Side-chain substitutions in an antibody Fv directed at an HMA domain-containing protein

The target, an HMA domain-containing protein: MDGHGNTHRTGARPMSTTVFAVDGMSCGHCEKTVSAGLAVLPGVTAVTADAKAGRVTVTGDVDEAGVRAAVDEAGFVLTGRV

The starting Fv: VH: QVQLQESGPGLVKPSETLSLTCTVSGFSPSLNAVHWVRQAPGKGLEWLGVIYGLTVTDYNTPFTSRLTISVDTSKNQFSLKLSSVTAADTAVYYCARFFEGALAHWGQGTLVTVSS VL: EIVLTQSPDFQSVTPKEKVTITCRASQSVGRNLHWYQQKPDQSPKLLIKHASTLESGIPSRFSGSGSGTDFTLTINSLEAEDAATYYCQQIWSDHATFGQGTKLEIK

Modelled complex:
């Protein structure tokens, strides 16, 4: 039992959404690179990258260090949470 | 320490499938985008397509029916397949890593000649 | 498709001269315009990214300027080793494109 209670579950998972500020994204290629990299991280169920806003929205149980590493790998900078 | 190296058959007969690999080190294929670019002898650079991470691809319009780009993470290899080749597909083929918004790291290229 | 048109196609140049190469985009690419140098039998080499940012390890005699549709690569004091073909590239749209290239030769 993971503490979520079993009697009324319909298969829904806990959802959390974290918004990160990311510098250096300038185009749709940047968005797709970051999104594809983050999508493979453990616990991530959805990713949206917005280069114009300088933000990446991650749904799931995320490790910020893992998100930072993936963002850095693409050549961008995670500057914090929003 | 980032390296990319293309490898291919050198010679391919018309109507057959051209198959290339790009072996990489110094970055994780699942966290990166790799682009393919070719250059016919004496001509300019032509963008072919991209793979983002493991599965998301986009191909230049003339190649959408003939081109497949893929990756095998266990081998750190990207692959390019171009079907139904003609002499017009003779070129040096490059793979390149997208980094900081540009194609920052390139392989040395491999020449593929399409000839009977 | 965004077409990039370079000028000139070819230029014969004298060492120590200032050299200017232009790239015009068929529609705005903001600052998402990059310059590459290619020497004979070599891979392209990134010189300048995002119109004006010099790549690490590139000599300071190279510079870039422009935004939107009109871009310039400048070599302020040409050296013999700069004989090469230069390409602009946009990676703004879903399908990246290159200019047709500008070949520089030493007189």
């Amino acid at each position: 039992m993971d503490g979520h209670g079993n009697t009324h579950r319909t298969g829904a998972r806990p959802m959390s959404t974290t918004v990160f500020a990311v510098d250096g994204m300038s185009c749709g290629h940047c968005e797709k690179t970051v999104s594809a990299g983050l999508a493979v991280l453990p616990g991530v169920t959805a990713v949206t990258a917005d280069a114009k806003a300088g933000r990446v929205t991650v749904t799931g149980d995320v490790d910020e260090a893992g998100v930072r590493a993936a963002v850095d790998e693409a050549g961008f900078v995670l500057t914090g949470r929003v | 320490q980032v390296q990319l190296q293309e490898s291919g058959p050198g010679l391919v007969k018309p109507s057959e499938t051209l198959s290339l690999t790009c072996t990489v080190s110094g970055f994780s294929p699942s966290l990166n985008a790799v682009h393919w670019v070719r250059q016919a002898p004496g001509k300019g650079l032509e963008w072919l397509g991209v793979i983002y991470g493991l599965t998301v691809t986009d191909y230049n319009t003339p190649f959408t029916s003939r081109l497949t780009i893929s990756v095998d993470t266990s081998k750190n290899q990207f692959s390019l397949k171009l079907s139904s080749v003609t002499a017009a597909d003779t070129a040096v083929y490059y793979c390149a890593r997208f980094f900081e918004g540009a194609l920052a790291h390139w392989g040395q290229g491999t020449l593929v000649t399409v000839s009977s | 498709e965004i077409v990039l048109t370079q000028s000139p196609d070819f230029q014969s140049v004298t060492p120590k001269e200032k050299v200017t190469i232009t790239c015009r985009a068929s529609q705005s690419v903001g600052r998402n315009l990059h310059w590459y140098q290619q020497k004979p039998d070599q891979s392209p080499k990134l010189l300048i990214k995002h119109a004006s940012t010099l790549e690490s390890g590139i000599p300071s005699r190279f510079s870039g300027s422009g935004s939107g549709t009109d871009f310039t690569l400048t070599i302020n004091s040409l050296e013999a080793e700069d004989a090469a073909t230069y390409y602009c590239q946009q990676i703004w749209s879903d399908h990246a494109t290159f200019g047709q290239g500008t070949k520089l030769e030493i007189k």

The site comprises the helical residues His29, Cys30, Lys32, Thr33, Ala36, Gly37 and Val40, a second helical patch of Ala70, Asp72, Glu73 and Ala74, and the loop residues Ser26, Cys27, Gly75 and Phe76. Binder residues are marked HC (heavy chain) or LC (light chain), while target residues carry no prefix. Numbering is sequential along each chain and follows no antibody scheme. All structures and effects on binding described here are computed estimates, and none has been measured.

1. The first mutant changes HC phenylalanine 27 to tyrosine, and the predicted verdict is destabilizing for binding. Either ring at this CDR-H1 position only grazes Glu73, so the hydroxyl finds no partner on the target. HC Phe98 gains packing against Thr33, and the contacts leave the decline unexplained.

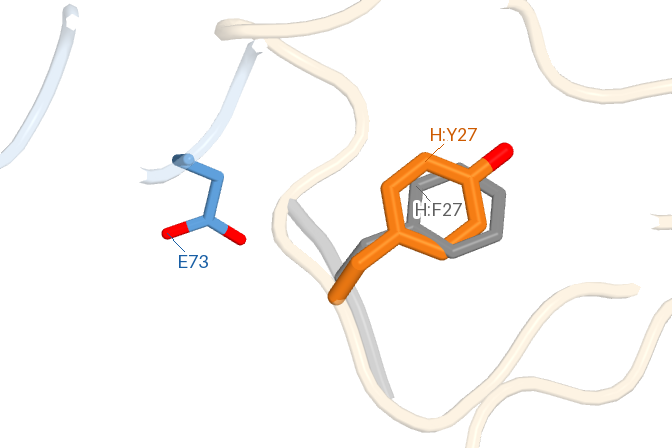
HC phenylalanine 27 to tyrosine beside Glu73, with the old side chain in gray, the new in orange and the target in blue. Dashes in these pictures mark polar contacts in a single prediction; only those that persist from model to model count as bonds in the text.

2. With HC phenylalanine 98 changed to tyrosine, the Fv is expected to bind far less readily. The CDR-H3 phenylalanine rests against His29 and Cys30, whereas the mutant cannot be placed reliably. The site may have little tolerance for an added hydroxyl, and the starting design remains the running best.

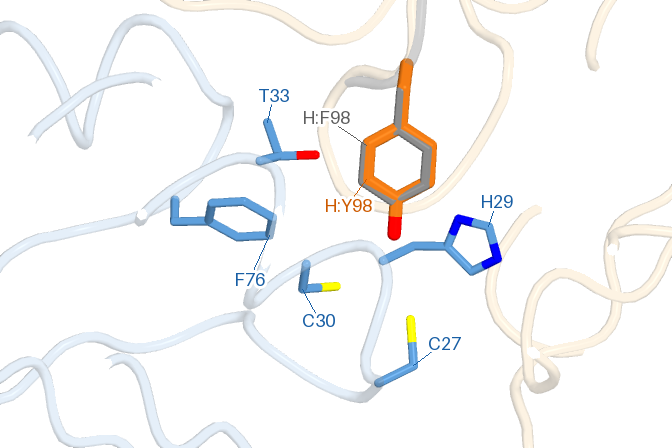
HC phenylalanine 98 to tyrosine among Cys27, His29, Cys30, Thr33 and Phe76.

3. The HC serine 28 to isoleucine mutant shows improved predicted binding and becomes the running best. This CDR-H1 residue keeps its backbone hydrogen bond to Glu73 and now also packs against it, plausibly because a branched hydrocarbon can cover the methylene groups of the glutamate. Elsewhere, LC Trp92 settles against Cys27.

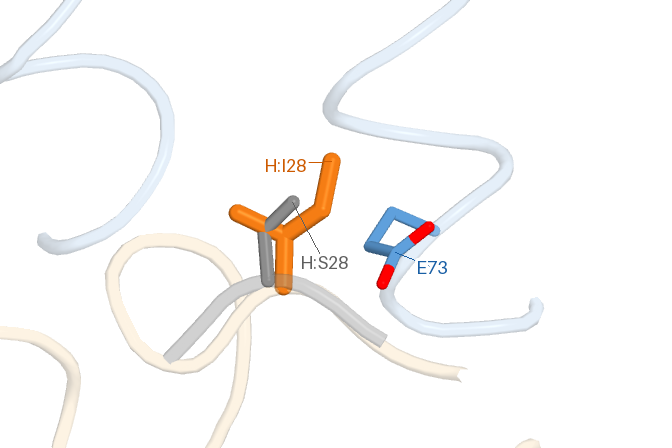
HC serine 28 to isoleucine beside Glu73.

4. Carrying HC isoleucine 28 to leucine, the Fv is predicted to bind worse than the running best. The backbone hydrogen bond to Glu73 survives, but the packing on that residue disappears, as does that of HC Leu54 on Val40 and LC Trp92 on Cys27. Since leucine and isoleucine are isomers, shape seems to matter beyond hydrophobicity alone.

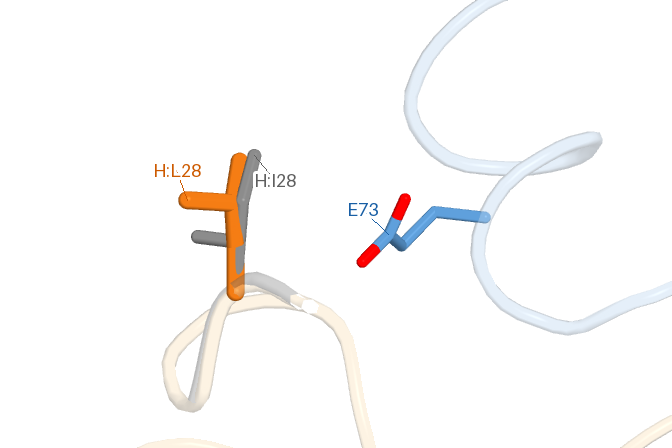
HC isoleucine 28 to leucine beside Glu73.

5. HC phenylalanine 27 to tyrosine, now next to HC Ile28, is modelled as a probable impairment. Neither ring makes more than marginal contact with Glu73. HC Arg97 gains a salt bridge to that glutamate, while LC Trp92 loses its packing on Cys27. A decline in both backgrounds suggests that phenylalanine may serve the conformation of the loop itself.

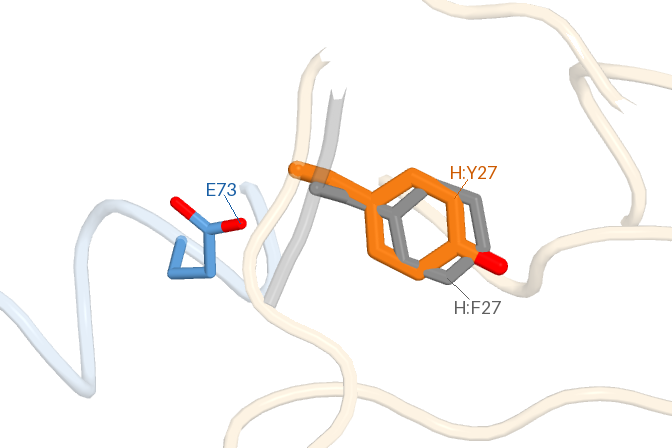
HC phenylalanine 27 to tyrosine, shown with Glu73.

6. All told, the LC asparagine 32 to threonine mutant is expected to bind more strongly, and it is carried forward. This CDR-L1 position exchanges a hydrogen bond to Ser26 for packing on Cys27, which LC Trp92 relinquishes. The methyl group of threonine may suit the weakly polar cysteine, whereas a hydrogen bond competing with water often contributes little.

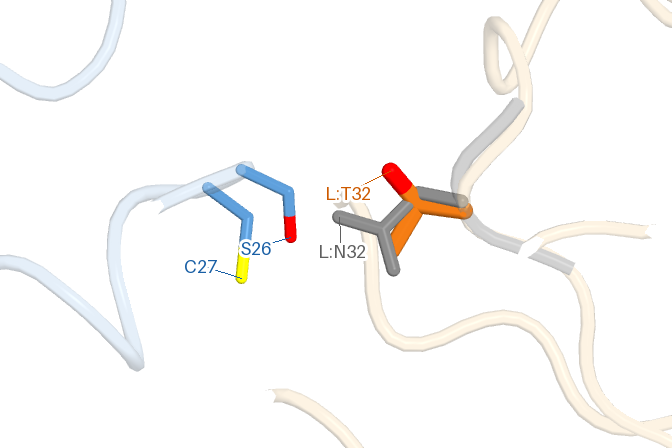
LC asparagine 32 to threonine beside Ser26 and Cys27.

7. The substitution of HC phenylalanine 98 to tyrosine recurs in the new running best, and the computed verdict is strongly destabilizing. Tyrosine retains the packing on His29 and Cys30 and adds a hydrogen bond to the Cys30 backbone, while HC Asp58 gains a salt bridge to Lys32. These gains do not explain the result. One possibility is that burying the hydroxyl costs more than its hydrogen bond repays.

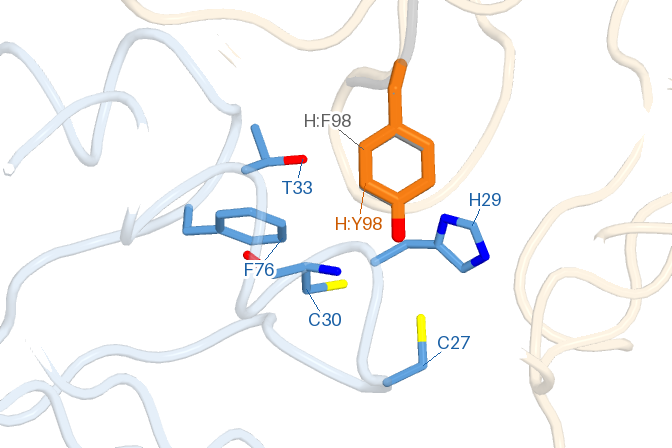
HC phenylalanine 98 to tyrosine, shown with Cys27, His29, Cys30, Thr33 and Phe76.

8. With HC isoleucine 28 changed to arginine and HC asparagine 32 to histidine, the Fv is predicted to bind far less readily. Arginine keeps the backbone hydrogen bond to Glu73 and trades packing for a salt bridge. Histidine, also in CDR-H1, still lies against Glu73 but lacks the hydrogen bond that asparagine makes to it. The main-chain bond between HC Glu100 and Ala74 is also lost. This mutant alone cannot apportion the effect between the substitutions.

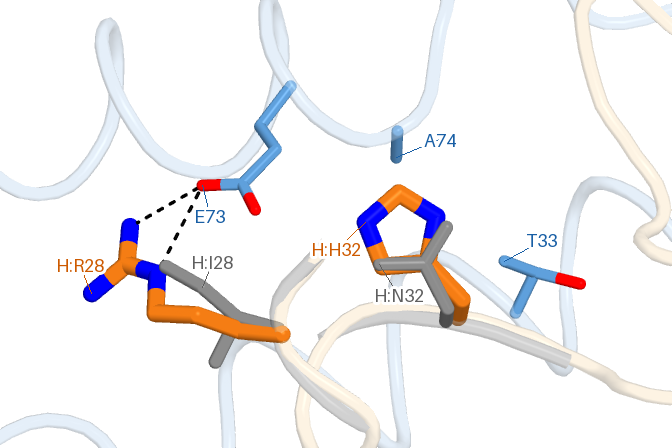
HC isoleucine 28 to arginine and HC asparagine 32 to histidine near Thr33, Glu73 and Ala74.

9. The single mutant HC asparagine 32 to histidine shows greatly reduced predicted binding. Histidine still packs on Glu73, but the hydrogen bond shifts to that residue's backbone. Meanwhile, HC Arg97 loses its bond to the same backbone, and HC Glu100 its bond to Ala74. Histidine is thus sufficient for a large decline, perhaps because its ring disturbs the seating of CDR-H3.

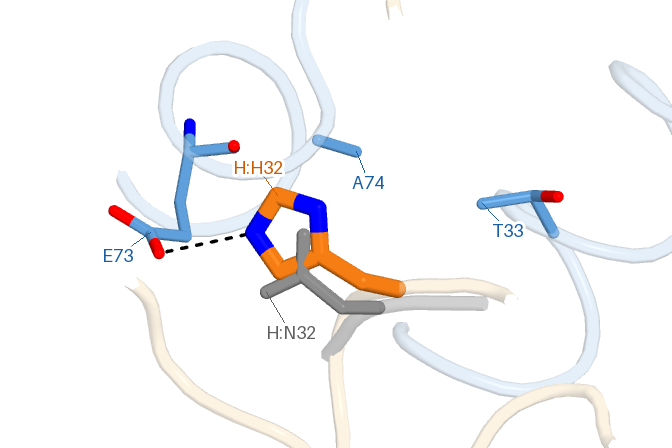
HC asparagine 32 to histidine near Thr33, Glu73 and Ala74.

10. Carrying LC tryptophan 92 to tyrosine, the Fv is expected to bind like the running best, which is retained. The CDR-L3 tryptophan only brushes Ser26 and Cys27, and tyrosine brushes Cys27 alone. So peripheral a position appears to accept either aromatic ring.

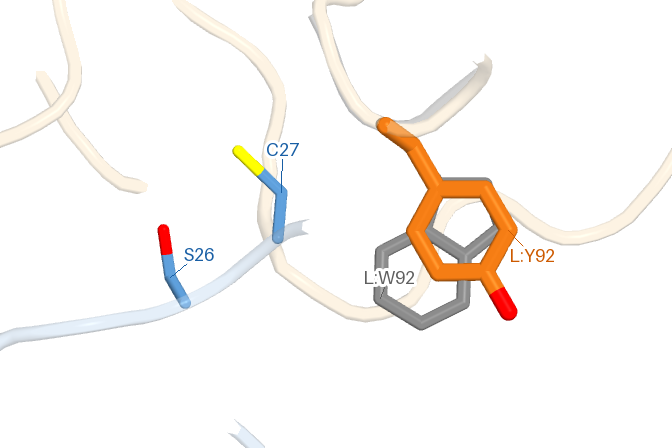
LC tryptophan 92 to tyrosine beside Ser26 and Cys27.

11. LC aspartate 94 to glutamate is modelled as probably making no difference, and aspartate stays. The backbone hydrogen bond from this CDR-L3 residue to His29 persists, but the longer side chain no longer forms the salt bridge with Lys32. That ion pair seems to add little, as is common on protein surfaces.

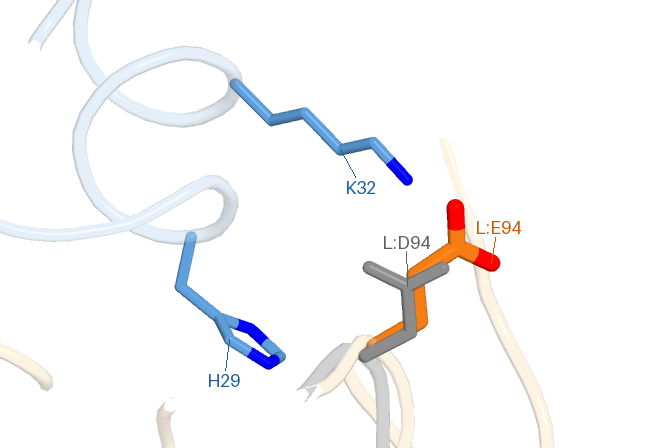
LC aspartate 94 to glutamate beside His29 and Lys32.

12. Taken together, HC glutamate 100 to serine and LC isoleucine 91 to leucine give stronger predicted binding, and both enter the running best. In CDR-H3, serine preserves the main-chain bond with Ala74 and the packing on Gly75, and adds a hydrogen bond to the Gly75 backbone. In CDR-L3, leucine lies against His29 as isoleucine does. HC Arg97 gains a salt bridge to Glu73, HC Phe98 reaches Thr33 and HC Phe99 reaches Glu73. Removing a negative charge near Glu73 may let CDR-H3 sit closer, although neither substitution is tested alone.

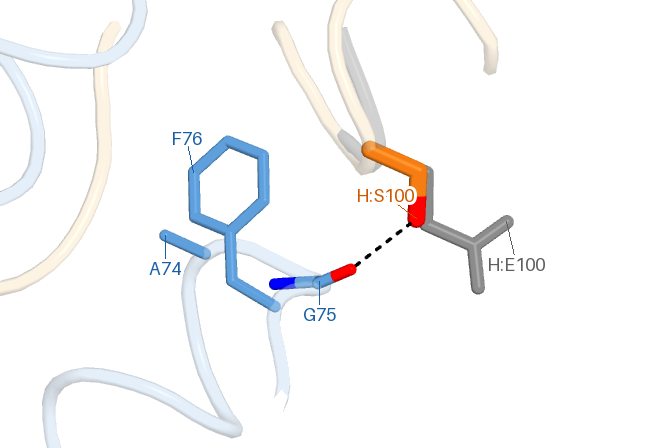
HC glutamate 100 to serine beside Ala74, Gly75 and Phe76.

13. For HC glycine 53 to leucine, the predicted verdict is strongly destabilizing. The CDR-H2 glycine scarcely reaches Ala36, whereas leucine packs against Ala36 and Val40, so the contacts alone do not account for the loss. The side chain may crowd the helix, or the loop may need a backbone conformation that glycine adopts more easily.

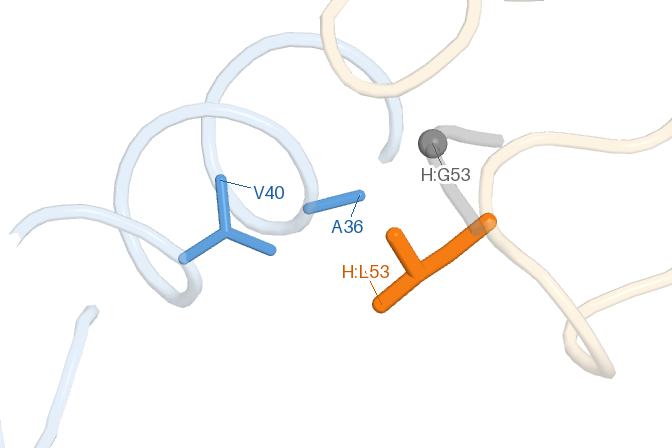
HC glycine 53 to leucine beside Ala36 and Val40.

14. With HC asparagine 32 changed to tyrosine, the Fv is expected to bind less readily. Like asparagine, tyrosine packs on Glu73 and hydrogen bonds to it, but HC Ile28 loses its backbone bond and its packing there. As with histidine, a ring at this position appears to be accommodated at the expense of its neighbours.

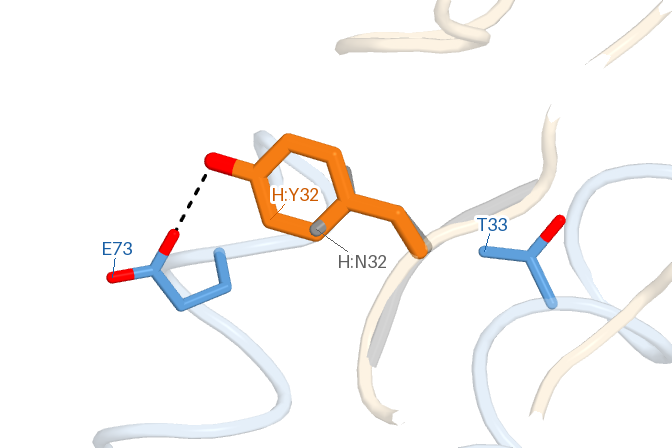
HC asparagine 32 to tyrosine near Thr33 and Glu73.

15. The LC aspartate 94 to glutamine mutant shows essentially unchanged predicted binding and is not carried forward. The neutral amide gives up the salt bridge to Lys32, while the backbone still bonds to His29. This agrees with the glutamate mutant and suggests that the charge is dispensable.

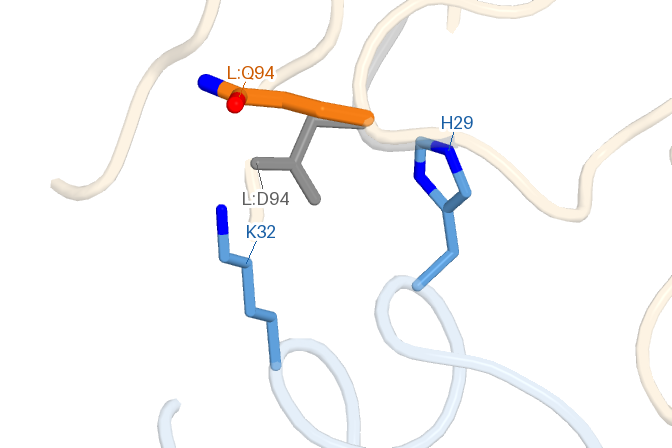
LC aspartate 94 to glutamine beside His29 and Lys32.

16. Carrying HC isoleucine 28 to tyrosine and HC serine 30 to valine, the Fv is predicted to bind like the running best, so neither is kept. Tyrosine maintains the backbone bond and the packing on Glu73. Further along CDR-H1, valine rests on Val40, where serine only skims Ala36, Gly37 and Val40. The substitutions may each be neutral, or their effects may cancel.

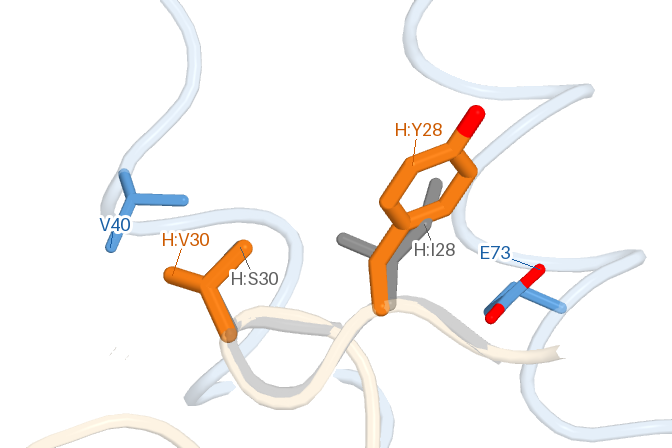
HC isoleucine 28 to tyrosine and HC serine 30 to valine near Val40 and Glu73.

The best design overall is mutant 12, which carries HC Ile28, HC Ser100, LC Thr32 and LC Leu91. Its interface is modelled with confidence, and it is predicted to bind far better than the starting Fv.

Its sequence: VH: QVQLQESGPGLVKPSETLSLTCTVSGFIPSLNAVHWVRQAPGKGLEWLGVIYGLTVTDYNTPFTSRLTISVDTSKNQFSLKLSSVTAADTAVYYCARFFSGALAHWGQGTLVTVSS VL: EIVLTQSPDFQSVTPKEKVTITCRASQSVGRTLHWYQQKPDQSPKLLIKHASTLESGIPSRFSGSGSGTDFTLTINSLEAEDAATYYCQQLWSDHATFGQGTKLEIK

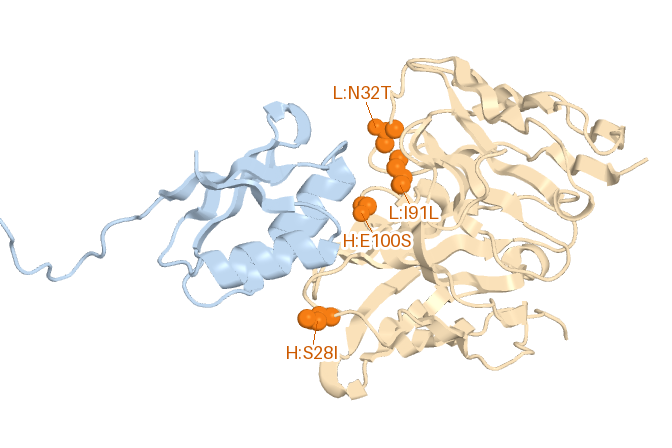
The whole final complex, with the target in pale blue, the binder in pale orange and side chains that differ from the start as orange spheres.

The predictions favor a binder that holds both the Glu73 to Gly75 segment and the surface around His29. At the first, they favor a side chain at HC 28 that packs on Glu73, as isoleucine does, and a compact, hydrogen-bonding asparagine at HC 32. HC Leu31 and HC Phe99 supply hydrophobic contact, and HC Arg97 a complementary charge. A small, neutral serine at HC 100 bonds to the target backbone and is favored at least in combination with LC Leu91.

Around His29, the modelled interface rests on phenylalanine at HC 98, with HC Tyr52, an aliphatic residue at LC 91 and the backbone of LC 93 and 94. Nearby, threonine is preferred to asparagine at LC 32 against Cys27, while HC Ala33 and HC Leu54 cover Thr33 and Val40, respectively. LC 92 tolerates tyrosine, and LC 94 glutamate or glutamine.

The predictions weigh most heavily against tyrosine at HC 98, histidine at HC 32 and leucine in place of HC Gly53, and less heavily against tyrosine at HC 27 or HC 32 and leucine at HC 28. Several of these substitutions add contacts, so a new interaction seems a poorer guide on this target than a side chain whose size and polarity fit its surroundings.